# Designing an antibody Fv against ubiquitin-related modifier 1

The target is ubiquitin-related modifier 1, a small ubiquitin-like protein from Aspergillus oryzae.

Target sequence: MTTDTEINPESARPEAHGSLSVTVEFTGGLEMLFSNERKHSVTLPARLSDGGRPSISFLLEYLVKNVMKDERKELFMLEDNVRPGILVLINDADWELEGEEKYELQPADNIVFVSTLHGG

The starting binder is an antibody Fv: VH: QVQLVQSGAEVKKPGASVKVSCKASGYTFTDYVINWMRQAPGQGLEWMGWIIIIWGFTTYADKFQGRVTFTLDTSISTAYMELSRLRSDDTAVYYCARAELDSGQRLDYWGQGTLVTVSS VL: DVVMTQSPLSLPVTLGQPASISCRSSQSLLNSDGDNLLHWYLQKPGQSPQLLIYLGSNRFSGVPDRFSGSGSGTDFTLKISRVEAEDVGVYYCMQVSPKPYTFGQGTKLEIK

A model of the two together, with the target as the first chain:
């Protein structure tokens, strides 16, 4: 039995076929919460259990749960969104131009999280 | 000249606390991370944790969690490490060292070290 | 925790001769950026550690070119092409991939 992703041993079910791969980058000090590794290849289901597509909101929860190497969620997320002072770029554009946390991820997207200086 | 100048040697009894200071000069303090290490007499180096200066976020090695606290006074470019409930095996030279953000935690300048002796 | 294993632990060397120090990690330190999250430090007698090589192979500013670092993944080497008297001390490798960050046991270089 072969899974669609070849990296997921049990995921080949009749439901939505395939996966979505994106690159996530952490910088400005955020990389320290992710093992000092700037780039991460992240594979997500192409469809969620409710039939929807993964958004940045889904990605944030995934990163905290599965990738982040610190149990303190608030260092990256507050109130179900990035913590204040984190800039998000979607394919080099400020996410404000792309729909912010509601942006639906596309194959091979590059999502960059940058912690910026706070108030001085 | 980049410098990290630590407070002087301390002699403590078991059960006490010690607070070591690390005063930075010659660079923009808030652009860096301070790591704390220790070295027991005749032994190797042991990492205790770090503090990201701009955010005040801390991470402690599990071994010290609950006994160590890192704090800052950015108005005087100073980092502090406080270790509580001291034991004789906490006798060591304690070092602060800086790392630039996005540097992969290379510790490019170290303080001179602070000997803390814990004896009953 | 990632275990860092240095060899040899004691390294007597004749002045002017080359020296080589090995450091092995219990897991790969190569990240997706192509950087090895491994640094080398020298602690001279009575001094605090000083950075020599960062990210496996990059010489820190002011470090003489007789020092070089090589290796990738799990196996790393620090080389000194011609040992000088001021090179005496204890050499440490340090991994900074997962916490806790860990050091090798140290290699004491001394002139015989």

The site spans much of target T27 to S41, together with K69, D70, R72, L75, R83, S115 and L117. Binder residues are always marked heavy or light, and unmarked residues belong to the target. Numbering is sequential along each chain.

Every structure and outcome described here is computed rather than measured. Each mutant is made from, and compared with, the current lead, initially the starting Fv.

## Mutant 1: heavy W to L at position 55 and F to Y at position 57

Problem: Does this pair reduce the binder's predicted affinity?

Solution: Yes, it reduces it sharply. In the lead's CDR-H2, heavy W55 rests against G29, L30, R83 and S115 and hydrogen-bonds to S115, while heavy F57 meets L75 and R83. The mutant cannot be placed reliably, so its contacts offer no explanation.

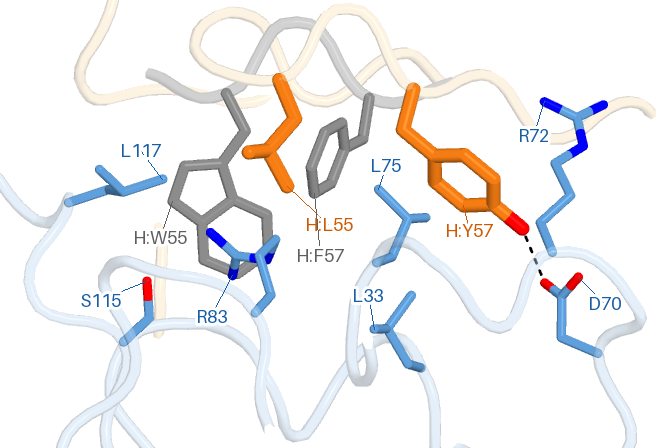
Heavy W55 to L and F57 to Y near L75, R83 and S115, with old side chains gray, new ones orange and target residues blue. Only one of the repeated predictions is pictured each time, with dashes for its possible hydrogen bonds; only those that persist from model to model count as bonds in the text.

## Mutant 2: heavy W to F at position 55 and F to Y at position 57

Problem: Do these substitutions help or hurt predicted binding?

Solution: Neither, so the lead stays. Heavy F55 retains R83 and S115 but loses G29, L30 and the hydrogen bond, and heavy Y57 keeps only L75. A new salt bridge from heavy D102 to R38 may compensate.

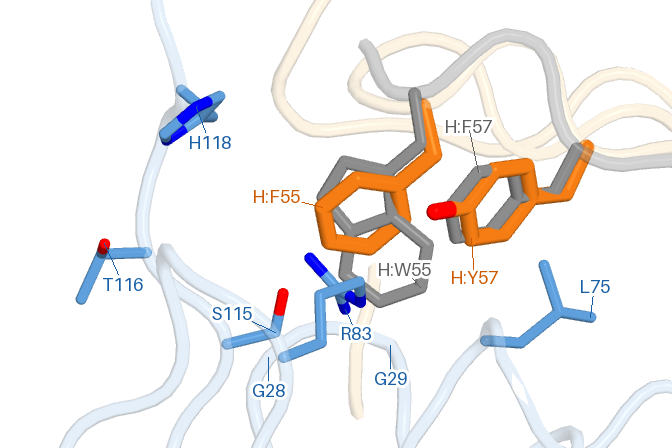
Heavy W55 to F and F57 to Y near L75, R83 and S115.

## Mutant 3: heavy T to A at position 58

Problem: Does alanine make the modelled association less stable?

Solution: No, stability is about the same, and the lead stays. Heavy position 58 hydrogen-bonds to R72 through its backbone, which alanine also does.

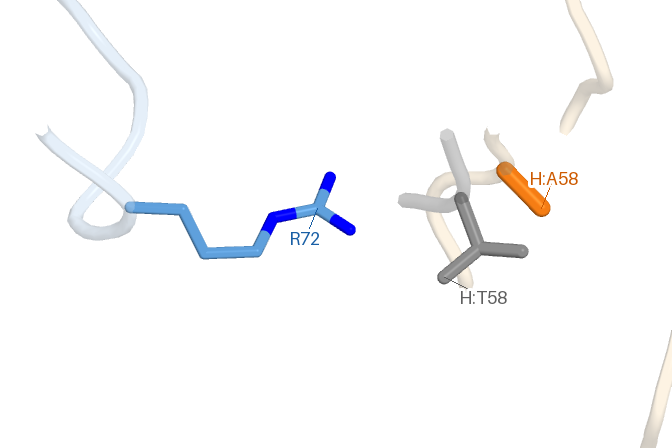
Heavy T58 to A near R72.

## Mutant 4: heavy W to N at position 55

Problem: Is this mutant expected to keep, gain or lose binding?

Solution: Likely to keep it, leaving the lead unchanged. Heavy N55 only grazes R83 and S115, while heavy I52 picks up G29 and heavy L101 picks up G28. Despite its broad contacts, the tryptophan appears dispensable.

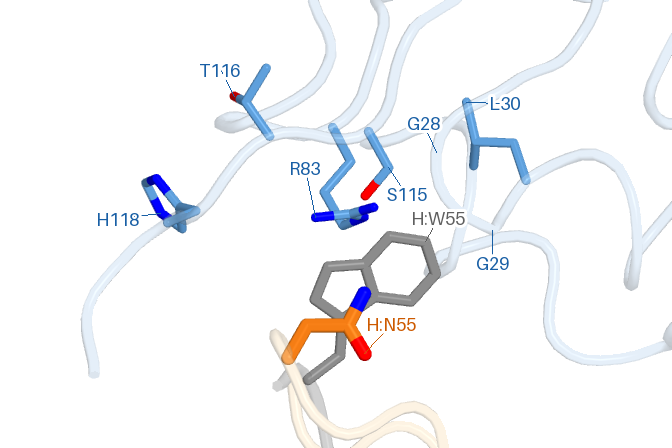
Heavy W55 to N near G29, R83 and S115.

## Mutant 5: heavy Q to M at position 105 and light S to Q at position 32

Problem: Does this pair reduce predicted affinity?

Solution: No, it raises it, and the mutant becomes the current lead. Heavy M105 lies against M32, as the glutamine did. Light Q32 keeps its backbone bond to E37 and trades serine's other bonds, to E37 and K39, for packing against E37 and H40 and a bond to the S41 backbone. Its longer reach may help, but neither substitution is tested alone.

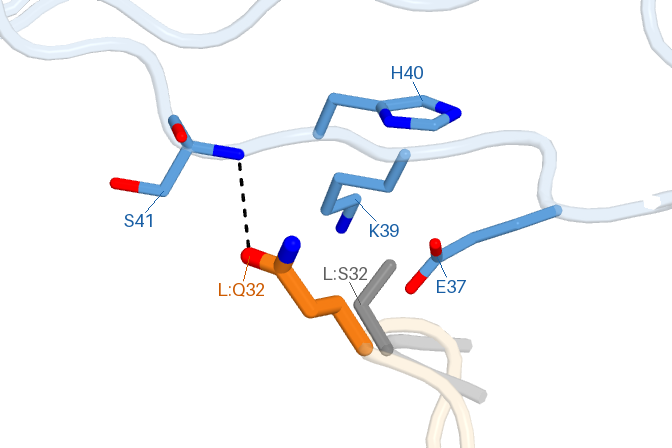
Light S32 to Q near E37, H40 and S41.

## Mutant 6: heavy T to W at position 58 and light K to Y at position 99

Problem: Do these substitutions help or hurt predicted binding?

Solution: They hurt. Heavy W58 preserves the backbone bond to R72. Light Y99 bonds to the M32 backbone, giving up lysine's D70 salt bridge and its bond to the K69 backbone. Either the added bulk or the lost charge could contribute.

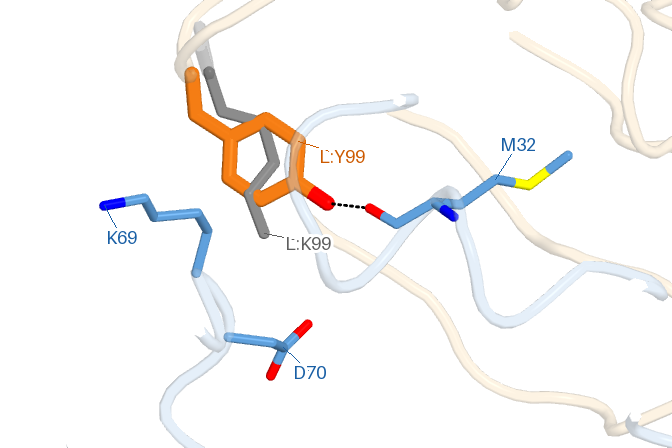
Light K99 to Y near M32, K69 and D70.

## Mutant 7: heavy I to W at position 52 and W to L at position 55

Problem: Does this pair make the modelled association less stable?

Solution: No, it becomes far more stable, and both substitutions join the lead. Heavy I52 touched only M32, whereas heavy W52 covers G29, L30, M32 and S115. Heavy L55 releases G29 and just brushes R83 and S115. Glycine leaves backbone exposed to a flat ring, and heavy position 52 may present that ring better.

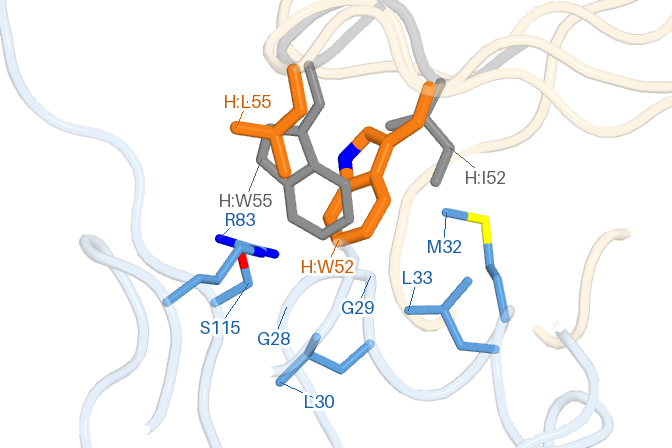
Heavy I52 to W and W55 to L near G29, L30, M32 and S115.

## Mutant 8: heavy L to H at position 101 and light S to T at position 97

Problem: Should we expect binding to be kept, gained or lost?

Solution: A large loss is likely. Heavy L101 lay over G28 and G29, but the more polar histidine meets G29, M32 and H118. Light position 97 stays marginal, near S35. Heavy W52 loses L30 and S115 and heavy I54 loses L117, suggesting a disturbed fit.

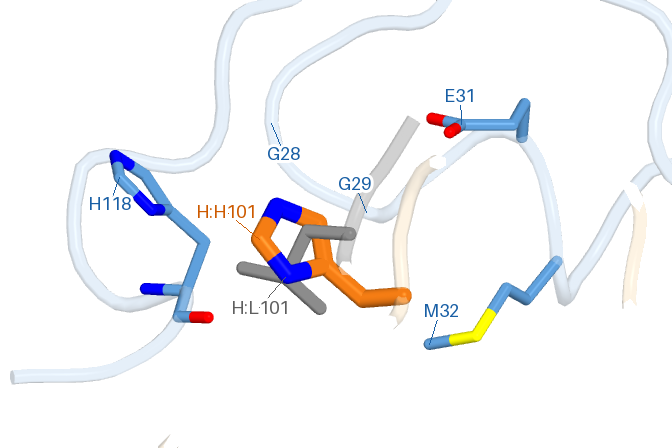
Heavy L101 to H near G28, G29, M32 and H118.

## Mutant 9: heavy A to N at position 99

Problem: Does asparagine reduce predicted affinity?

Solution: No, it raises it slightly and is carried forward. Alanine had no consistent contact, while heavy N99 skims M32 and heavy M105 now reaches N36. The benefit may come indirectly, through the shape of CDR-H3.

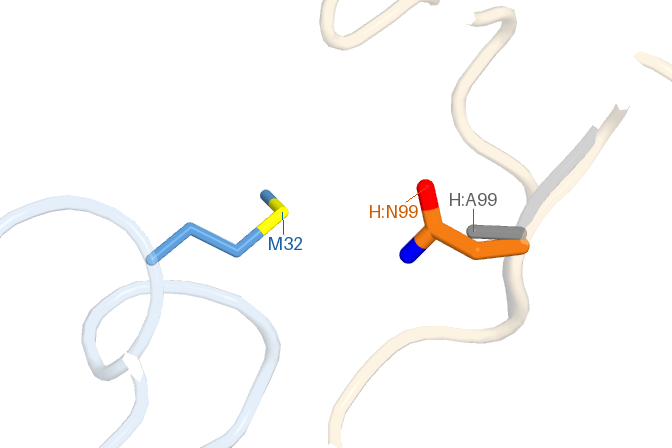
Heavy A99 to N near M32.

## Mutant 10: heavy F to Y at position 57

Problem: Does tyrosine help or hurt predicted binding?

Solution: Neither, so phenylalanine stays. Both rings rest on L75. New contacts with the target's terminal glycines may offset a lost bond between heavy T59 and R72.

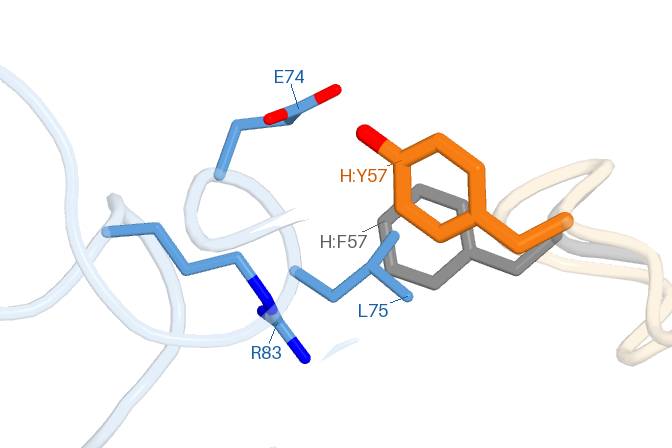
Heavy F57 to Y near E74, L75 and R83.

## Mutant 11: heavy W to F at position 50 and light Y to L at position 101

Problem: Does this pair destabilize the modelled association?

Solution: Yes, greatly. Heavy F50 still meets M32, but light L101 cannot make tyrosine's hydrogen bond to N36. That loss is a plausible cause, though the smaller heavy-chain ring may also matter.

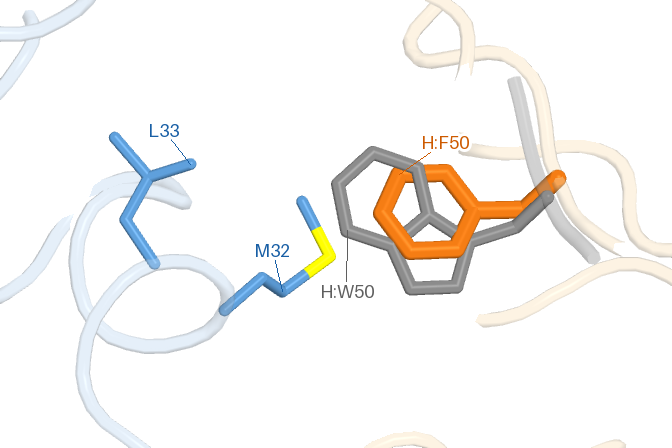
Heavy W50 to F near M32 and L33.

## Mutant 12: heavy M to S at position 105

Problem: Is this mutant expected to keep, gain or lose binding?

Solution: Likely to keep it, and methionine stays. Heavy S105 exchanges packing against M32 and N36 for a hydrogen bond to N36, apparently an even trade.

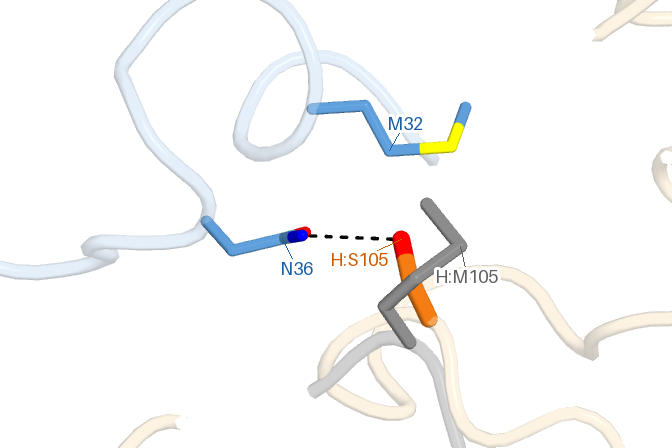
Heavy M105 to S near M32 and N36.

## Mutant 13: heavy W to Y at position 52 and light V to S at position 96

Problem: Do these substitutions reduce predicted affinity?

Solution: Yes, by a wide margin. Heavy Y52 keeps G29 and M32 and adds L117 and a bond to the G28 backbone, but loses L30 and S115. Light S96 retains the backbone bond to N36. Tyrosine may fit this patch less well, although its effect is not isolated.

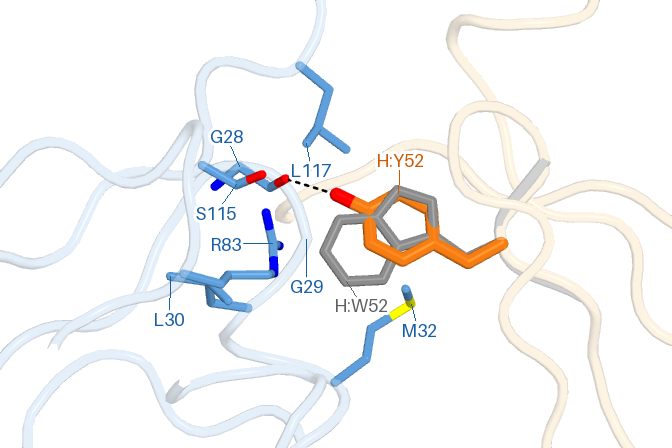
Heavy W52 to Y near G28, L30, M32 and S115.

## Mutant 14: heavy F to Y at position 57 and T to S at position 58

Problem: Does this pair help or hurt predicted binding?

Solution: It hurts. Heavy Y57 keeps L75 and adds bonds to E71 and the R72 backbone, but heavy S58 and heavy T59 both release R72. Tyrosine alone was neutral, which points to serine or the combination.

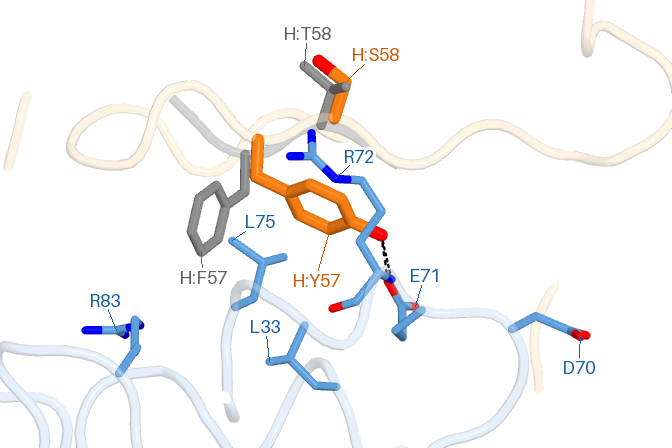
Heavy F57 to Y and T58 to S near E71, R72 and L75.

## Mutant 15: heavy M to D at position 105

Problem: Does aspartate make the modelled association less stable?

Solution: Yes, much less stable. Heavy M105 lay against M32 and N36, and the mutant yields no dependable arrangement. Since serine was tolerated, burying a negative charge is a likelier cause than lost packing.

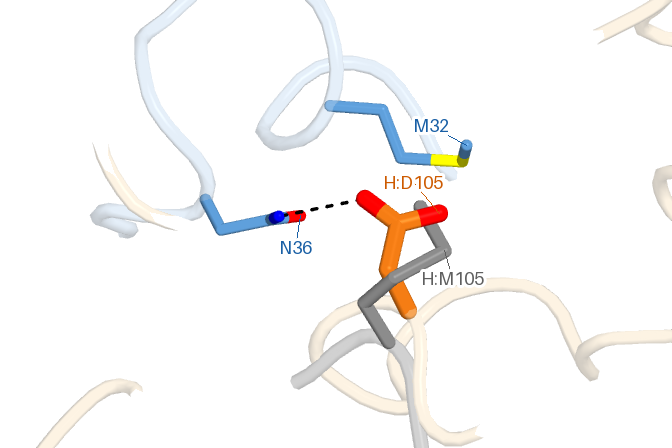
Heavy M105 to D near M32 and N36.

## Mutant 16: heavy V to F at position 33

Problem: Should we expect binding to be kept, gained or lost?

Solution: Probably kept, and valine stays. Heavy F33 adds G29 to its M32 contact, but heavy W52 loses M32 and heavy L101 loses G29. The ring seems merely to take over its neighbours' work.

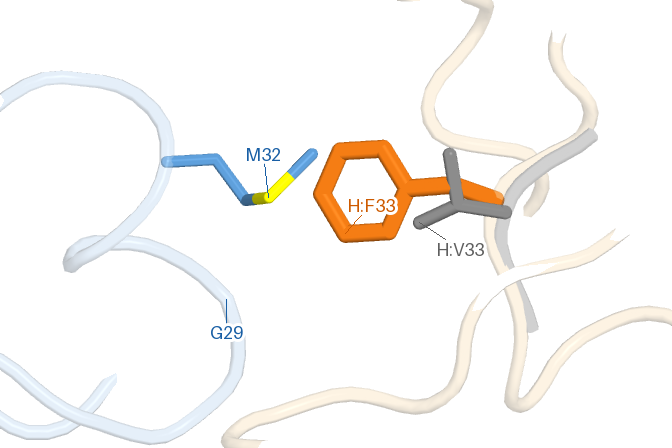
Heavy V33 to F near G29 and M32.

## Mutant 17: heavy F to V at position 57 and T to E at position 58

Problem: Does this pair reduce predicted affinity?

Solution: No, it leaves it about as is, and the lead stays. Heavy V57 still meets L75, and heavy E58 keeps the backbone bond to R72. Contact with L75 apparently needs no ring.

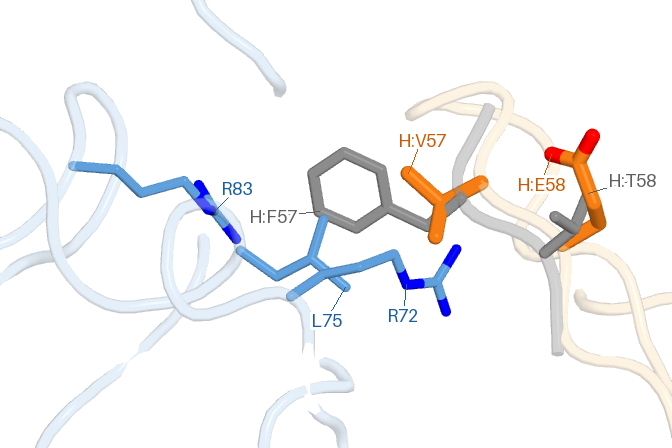
Heavy F57 to V and T58 to E near R72 and L75.

## Mutant 18: heavy W to I at position 52

Problem: Does restoring isoleucine help or hurt predicted binding?

Solution: It hurts badly. Heavy I52 holds only M32, abandoning G29, L30 and S115, and heavy L101 loses G28 and G29. This single reversal isolates the tryptophan's importance to the current lead.

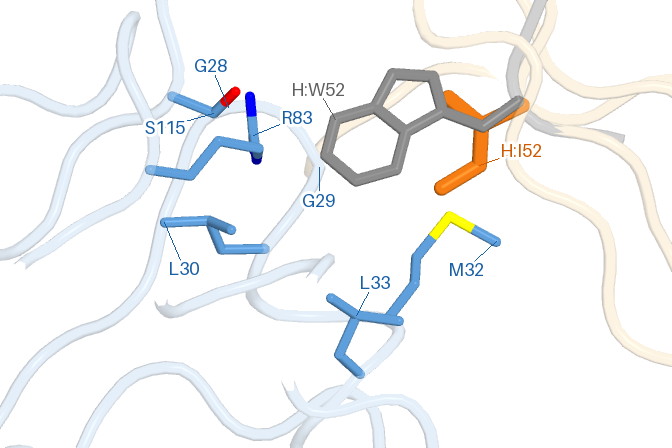
Heavy W52 to I near G29, L30, M32 and S115.

## Mutant 19: heavy D to T at position 102 and light Y to D at position 101

Problem: Does this pair destabilize the modelled association?

Solution: Yes, severely. Although close to the like-charged E31, heavy D102 touches T27 and makes backbone-mediated bonds with G28 and E31, while light Y101 bonds to N36. With no trustworthy structure for the mutant, the cause remains unresolved.

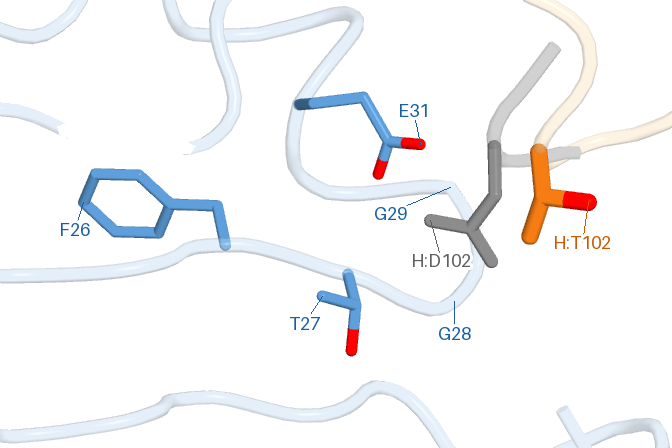
Heavy D102 to T near T27, G28 and E31.

## The final design

The best design is mutant 9, predicted to bind far better than the start. It carries heavy I to W at position 52, W to L at 55, A to N at 99 and Q to M at 105, plus light S to Q at position 32.

Final sequence: VH: QVQLVQSGAEVKKPGASVKVSCKASGYTFTDYVINWMRQAPGQGLEWMGWIWIILGFTTYADKFQGRVTFTLDTSISTAYMELSRLRSDDTAVYYCARNELDSGMRLDYWGQGTLVTVSS VL: DVVMTQSPLSLPVTLGQPASISCRSSQSLLNQDGDNLLHWYLQKPGQSPQLLIYLGSNRFSGVPDRFSGSGSGTDFTLKISRVEAEDVGVYYCMQVSPKPYTFGQGTKLEIK

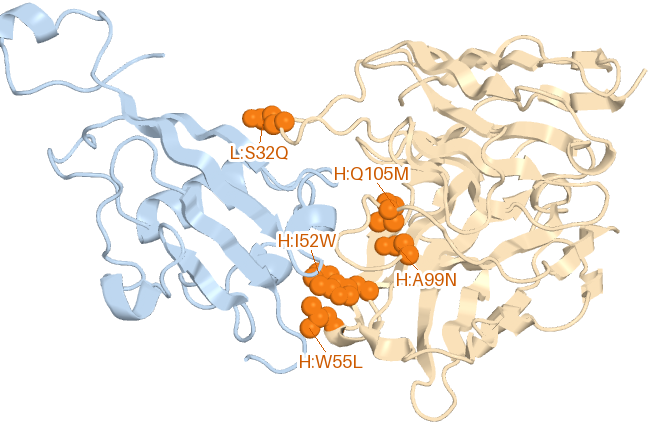
The final complex, with the target pale blue, the binder pale orange and side chains that differ from the start as orange spheres.

## What this target wants

Above all, the predictions favor tryptophan at heavy position 52, covering G29, L30, M32 and S115. Around it, they favor nonpolar packing, with heavy V33 and heavy W50 against M32 and heavy L101 over G28 and G29.

The favored design also has a polar network: light Y101 bonds to N36, light Q32 to E37 and S41, and heavy D102 to G28 and E31. These positions, like heavy 50 and 101, change only in pairs, so their individual importance is inferred.

Heavy positions 55, 57 and 58 accept varied side chains, though some combinations fare poorly, and heavy 105 accepts methionine or serine. The predictions argue against shrinking heavy W52 or placing aspartate at heavy 105 and, more tentatively, against giving up the light Y101 bond to N36 or the heavy 58 backbone bond to R72.